# Substitutions in a minibinder against a cyanobacterial nuclease-domain protein

Target sequence: MLNVVTSVNGVTIRLTEERWSHILEQHPELEGCQTLILATVESPERVLAGGNGQLIAVQSISEGKWLLVVYREIETQDVIEDGFIVTAFFNKRLRYLEGKKQIWP

Starting binder sequence: SRRELRRVYRKLSRLLSKKKKSKEERFATKVISLAFLAKIRDNDSETSAEGFEMAAEMFAEQGETEFAELARELARLAAQ

Here is the predicted structure of the unmutated complex.
């Protein structure tokens, strides 16, 4: 299974099989959308701060429909930085993003 | 075959590199690249074919009929 991309910060981000299964349990509409989720982390329209160390990659998929991918980047002093996808979902209203700080671009 | 998949992928990649792309087309191009890796690196035919089909829909929505047709051919080849 394809499961790794590079974030806008150059960080390796993983989609584990456990997280993928959890996403499909919560959001079955994402069945078949692994490549969209991964592409959104690597080439988003923007990235926002989501709180609690979470980042939100946002991408327009079609008119009036966006894909939001929540992920984390882990920093340690002496270890190569990496991260993982926490969840993903489609959204028809971007109100969820109101008040969140845009960190990229 | 993987040889045919690579040949069609290279053709589509060359055509895409020649064009100034909208942001939607740039995203679809990323989807093509990841769908290709799903087949070639991970031998994940289902994920690959689904990715190519989604990219084809995006290109068709943008009026890019040739890119869409090539992406559909990639989906077919990846499903083998």
């Amino acid at each position: 299974m394809l499961n790794v991309v590079t974030s806008v910060n150059g960080v390796t981000i993983r989609l584990t099989e456990e997280r993928w299964s959890h996403i499909l349990e919560q959001h079955p509409e994402l069945e078949g959308c692994q490549t969209l989720i991964l592409a959104t982390v690597e080439s988003p329209e923007r990235v926002l701060a989501g709180g609690n160390g979470q980042l939100i990659a946002v991408q327009s998929i079609s008119e009036g429909k966006w894909l939001l991918v929540v992920y984390r980047e882990i920093e340690t002093q002496d270890v190569i930085e990496d991260g993982f996808i926490v969840t993903a979902f489609f959204n028809k209203r971007l109100r969820y993003l109101e008040g969140k700080k845009q960190i990229w671009p | 075959s993987r040889r045919e998949l690579r040949r069609v992928y290279r053709k589509l990649s060359r055509l895409l590199s020649k064009k100034k792309k909208s942001k939607e087309e740039r995203f679809a191009t990323k989807v093509i690249s990841l769908a290709f890796l799903a087949k070639i690196r991970d031998n994940d035919s289902e994920t690959s074919a689904e990715g190519f089909e989604m990219a084809a829909e995006m290109f068709a929505e943008q009026g890019e009929t040739e890119f869409a047709e090539l992406a559909r051919e990639l989906a077919r080849l990846a499903a083998q």

The target was a Phage-Barnase-EndoU-ColicinE5/D-RelE like nuclease 2 domain-containing protein from Cyanobacteriota, or possibly one domain of it. The 80-residue starting binder laid helices 2 and 3 against a target helix bearing L36, L38 and A39. Binder F27, V31, L34, M54 and M58 covered this largely hydrophobic surface, while binder K30 paired with target E42 and binder D42 met the target's N-terminus.

All structures and binding outcomes here were predicted computationally, and none was measured. Each candidate carried one substitution made on the running best, initially the starting design.

## Candidate 1: F27H

Binder F27, in helix 2, rested against target L36, A39, T40, Q59 and I61. Carrying F27H, the binder was predicted to bind far worse than the running best. The candidate could not be placed reliably on the target, leaving its contacts unknown. Histidine is smaller and more polar than phenylalanine and probably suited this mostly nonpolar patch poorly. F27 was retained.

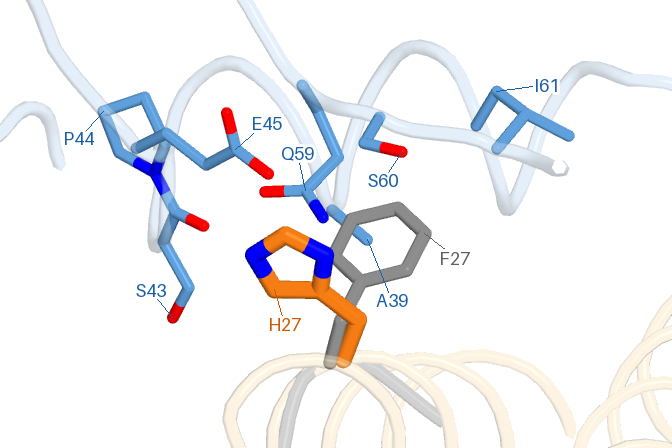
F27H laid onto the earlier design's pose near target A39, Q59 and I61, with the old side chain gray, the new one orange and target residues blue. In every panel, a dashed line is a polar contact in that particular model; some don't hold up in repeat predictions, and the text doesn't count them.

## Candidate 2: V31I

One turn along helix 2, binder V31 contacted target L36. Against the target, V31I made for a much worse binder in the prediction and was dropped. Isoleucine only grazed target T35, L36 and A39, and binder F27 lost its contact with target I61. The extra carbon may have been enough to disturb the seating of the helix.

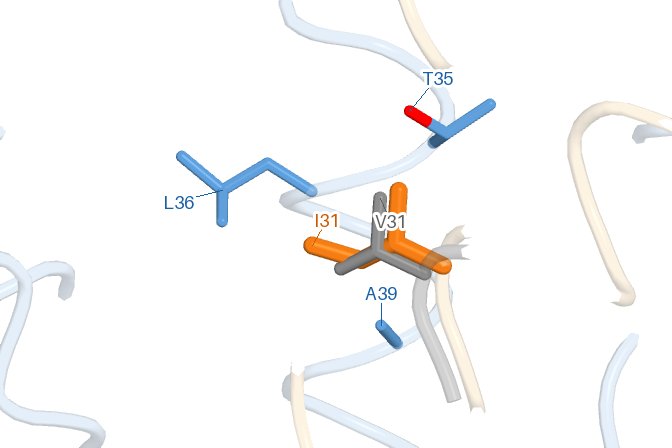
Binder V31I with target T35, L36 and A39.

## Candidate 3: L34M

Binder L34, in helix 2, sat among target L2, V5, L38 and A39. The modelled interaction made by the L34M variant lost strength against the running best, so leucine stayed. Methionine kept these partners except V5. Binder K30 also lost target A39 and binder A38 lost target L2, although binder E24 gained a hydrogen bond to target S60. Branched leucine probably fitted this hydrophobic cluster better than flexible methionine.

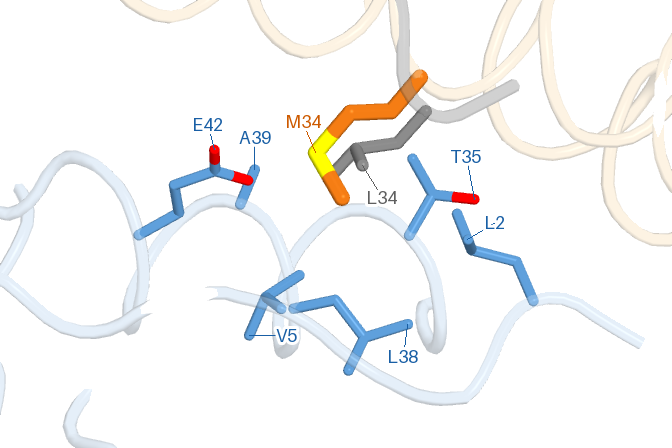
Binder L34M among target L2, V5, L38 and A39.

## Candidate 4: D42S

Binder D42, in helix 2, touched target M1 and hydrogen-bonded to the backbone of target L2. Following D42S, the target was expected to be bound about as well as by the running best. Serine still touched M1 and bonded to the backbone of both residues, while binder F27 lost contact with target T40. The negative charge therefore seemed dispensable, but D42S was not carried forward.

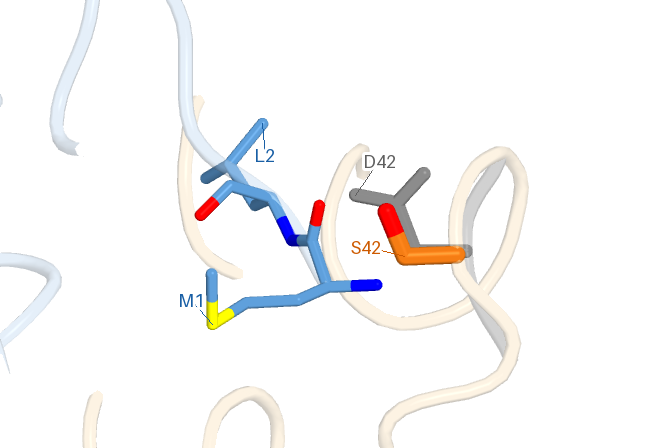
Binder D42S beside target M1 and L2.

## Candidate 5: T47D

Binder T47, in helix 3, lay against target Q34. The complex formed by the target and the binder bearing T47D was predicted to be far looser than with the running best. Aspartate made only marginal contact with target M1, Q34 and T35. A short, charged side chain may have been costly to desolvate here without a good partner. The substitution was discarded.

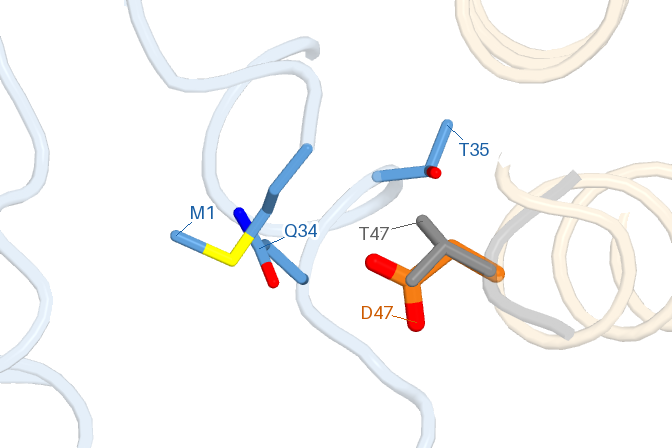
Binder T47D with target M1, Q34 and T35.

## Candidate 6: K23R

Binder K23, in helix 2, had no consistent contact with the target. Applied to the running best, K23R favored predicted binding, and this candidate became the running best. Arginine formed a hydrogen bond to the backbone of target P44. Its longer reach and guanidinium group plausibly let it engage an edge of the site that lysine had left unused.

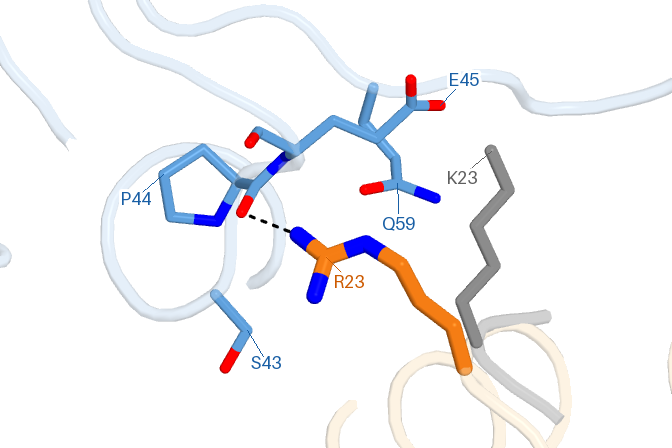
Binder K23R near target S43, P44, E45 and Q59.

## Candidate 7: R41Y

Binder R41, in helix 2, only brushed target L2. Carrying R41Y, the binder was computed to bind far worse than the running best, and arginine was kept. No dependable bound arrangement emerged. The faint original contact did not explain so large a loss, although a rigid aromatic ring may have been hard to accommodate.

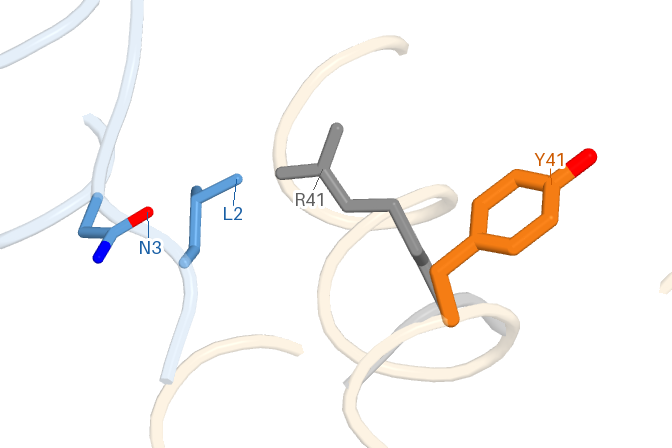
Binder R41Y laid onto the earlier design's pose, with target L2 and N3.

## Candidate 8: D42H

Binder D42 still touched target M1 and bonded to the backbone of target L2. Against the target, D42H made for a better predicted binder and joined K23R in the running best. Histidine gave up that hydrogen bond but lay against both M1 and L2, and binder K30 regained contact with target S43. Since serine had offered hydrogen bonds without benefit, the gain probably came from the ring's broader contact with these nonpolar residues.

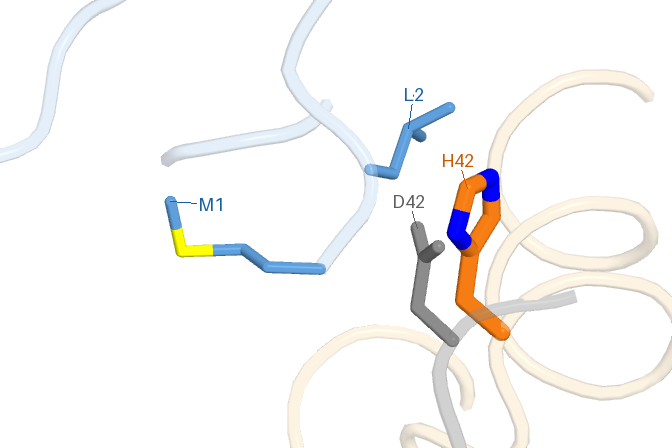
Binder D42H beside target M1 and L2.

## Candidate 9: E61D

Binder E61, in helix 3, made glancing contact with target I61 and S62. The interaction made by the E61D variant roughly kept the predicted strength of the running best. The shorter aspartate had no persistent target contact, suggesting that the original touch contributed little. The running best kept glutamate.

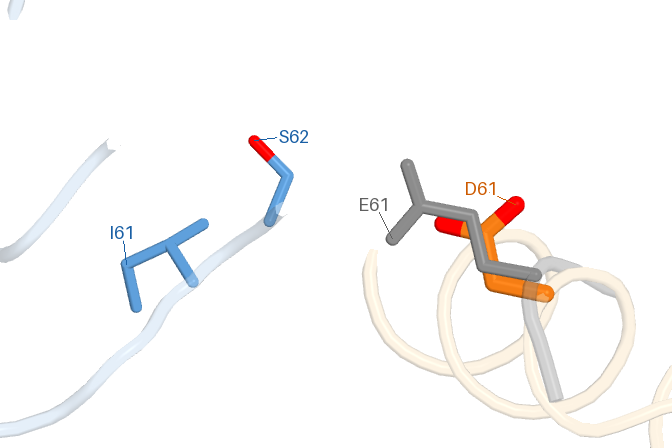
Binder E61D with target I61 and S62.

## Candidate 10: L34M

L34M was next made on the binder containing K23R and D42H, where L34 still met target L2, V5, L38 and A39. The resulting complex was predicted to be much looser than with the running best, and the substitution was dropped. Methionine retained all these partners and added target T35 and E42, so the contacts did not explain the loss. Its poorer showing in both backgrounds suggested that leucine's shape mattered more than wider reach.

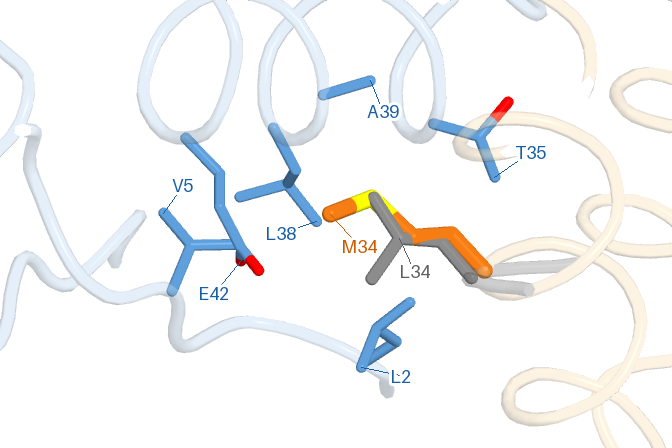
Binder L34M among target L2, V5, T35, L38, A39 and E42.

## Candidate 11: G51Y

Binder G51, in helix 3, scarcely touched target T35. Applied to the running best, G51Y strongly disfavored modelled binding, and glycine stayed. The binder's position on the target became uncertain. Having no side chain, glycine probably allowed helix 3 to approach the target helix closely, leaving no room for tyrosine.

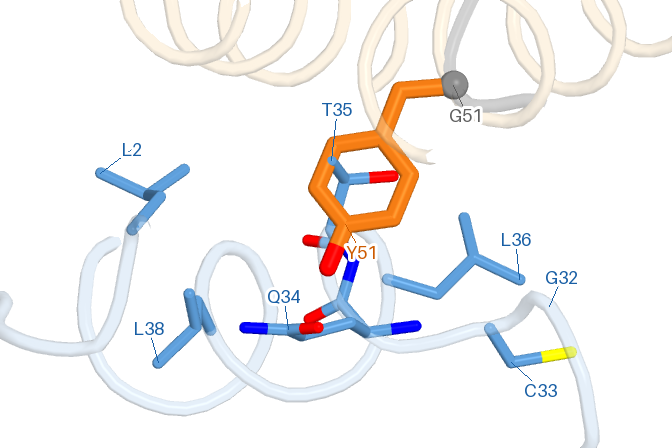
Binder G51Y laid onto the earlier design's pose, near target G32, C33, Q34, T35 and L36.

## Candidate 12: D44V

Binder D44, in the loop between helices 2 and 3, lightly touched target M1. Following D44V, the target was expected to be bound far more weakly than by the running best. Valine made no lasting target contact, while binder F27 lost target I61 and binder T47 lost target Q34. Aspartate often stabilizes turns, so a branched hydrophobic replacement may have altered the loop and shifted both helices. D44 was retained.

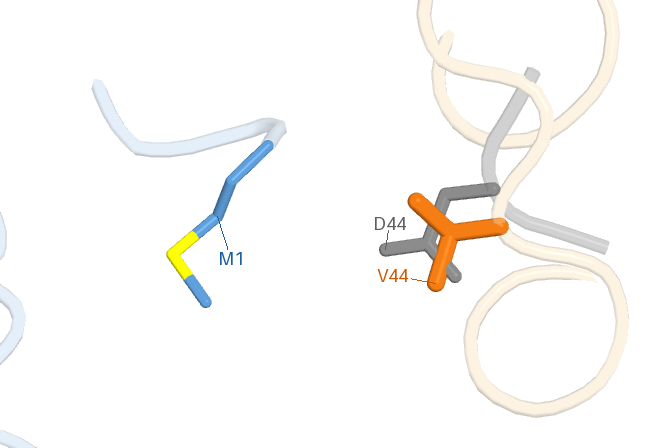
Binder D44V with target M1.

## Candidate 13: R23E

In the running best, binder R23 now lay against target E45. Carrying R23E, the binder was predicted to bind much like the running best, which kept arginine. Glutamate still contacted E45, bringing like charges together. Binder R26 gained hydrogen bonds to target Q59 and to the side chain and backbone of target S43, while binder L34 lost target L2. The new bonds may have offset the repulsion, and a positive charge at position 23 appeared nonessential.

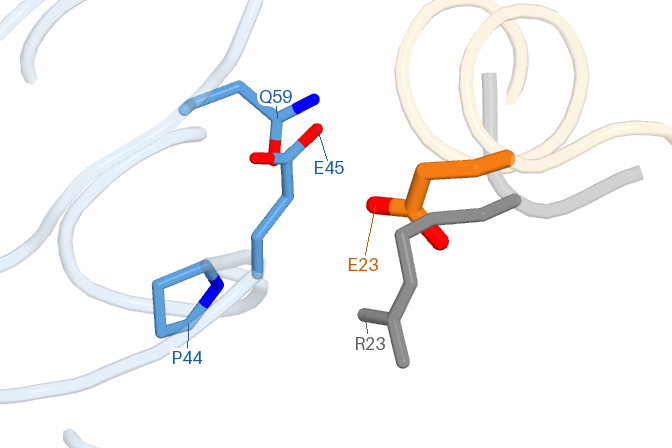
Binder R23E near target P44, E45 and Q59.

## Candidate 14: E61P

Binder E61 remained at the fringe of target I61 and S62. Against the target, E61P made for a worse computed binder and was not kept. Proline had no stable target contact. Because aspartate had lost the same contacts without penalty, the likelier cause was distortion of helix 3 by proline, which cannot donate a backbone hydrogen bond.

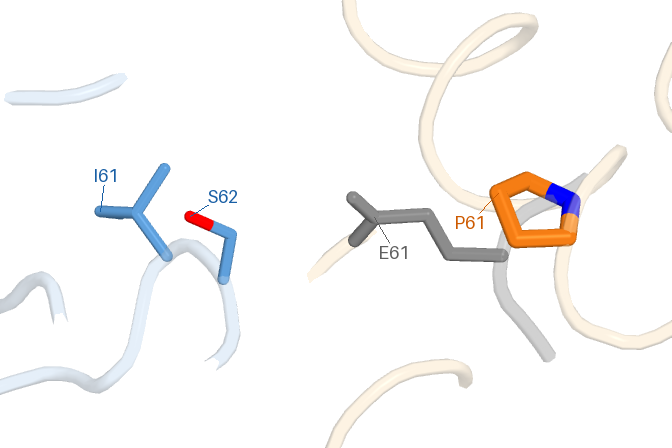
Binder E61P with target I61 and S62.

## Candidate 15: K30Q

Binder K30, in helix 2, ran along target A39, E42 and S43 and formed a salt bridge with E42. The interaction made by the K30Q variant lost much predicted strength against the running best, so lysine stayed. Glutamine made only a hydrogen bond to E42. That neutral contact apparently could not replace the combined charge pairing and packing of lysine.

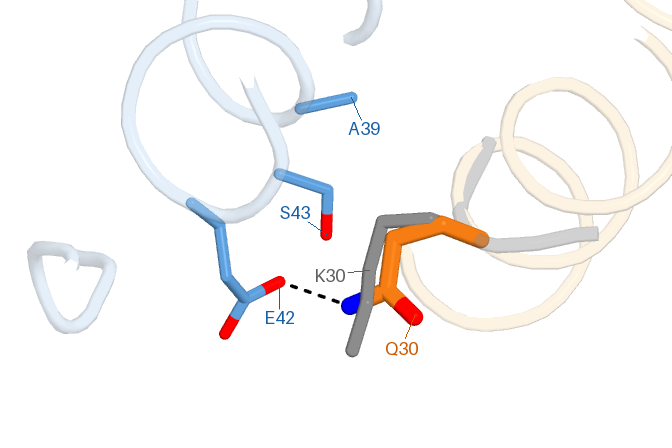
Binder K30Q with target A39, E42 and S43.

## Candidate 16: T47Q

Binder T47 still rested on target Q34. The complex formed by the target and the binder bearing T47Q was predicted to be tighter than with the running best, and the substitution was adopted. Glutamine left Q34 to lie against target L2 and hydrogen-bond to its backbone. Binder D44 settled against target M1, while binder A38 lost target L2. The longer, neutral amide probably reached a backbone partner unavailable to threonine or aspartate.

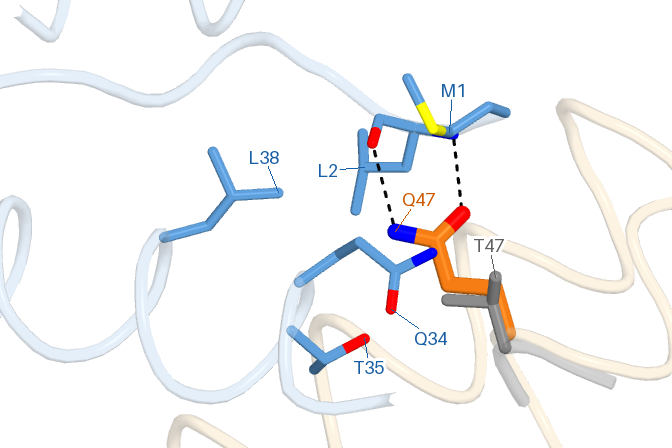
Binder T47Q with target M1, L2, Q34, T35 and L38.

## The resulting design

The overall best design carried K23R, D42H and T47Q. It was predicted to bind far better than the starting design, and its interface was modelled with confidence.

Final binder sequence: SRRELRRVYRKLSRLLSKKKKSREERFATKVISLAFLAKIRHNDSEQSAEGFEMAAEMFAEQGETEFAELARELARLAAQ

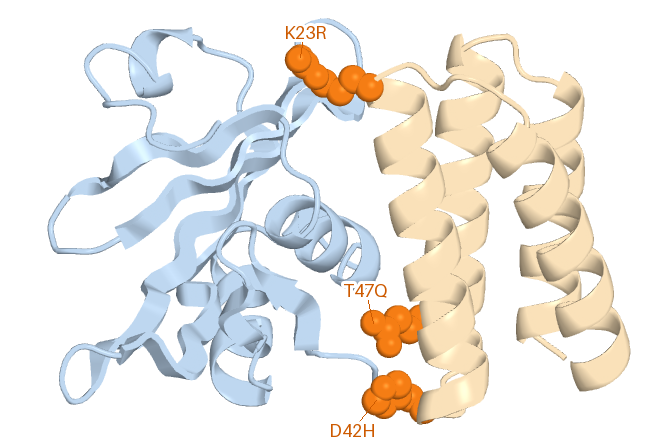
The whole final complex, with the target pale blue, the binder pale orange and side chains that differ from the start as orange spheres.

## What the target wants from a binder

The predictions favored a closely fitted hydrophobic center, with binder phenylalanine 27 over target L36, A39 and I61, and binder leucine 34 among target L2, V5, L38 and A39. Beside it, they favored lysine 30 paired with target E42. Binder M54 and M58 also covered target L36, and binder E50 met target G32, but these were not varied.

At the target's N-terminal M1 and L2, the preference was for polar side chains large enough to pack as well as hydrogen-bond, namely histidine at binder position 42 and glutamine at 47. At binder position 23, arginine was favored over lysine, although glutamate did about as well as arginine.

The predictions disfavored added bulk at binder V31 and G51, histidine at 27, glutamine at 30, methionine at 34 and aspartate at 47. They also disfavored tyrosine at 41, valine at loop position 44 and proline at helical position 61, even though the original residues there had hardly touched the target.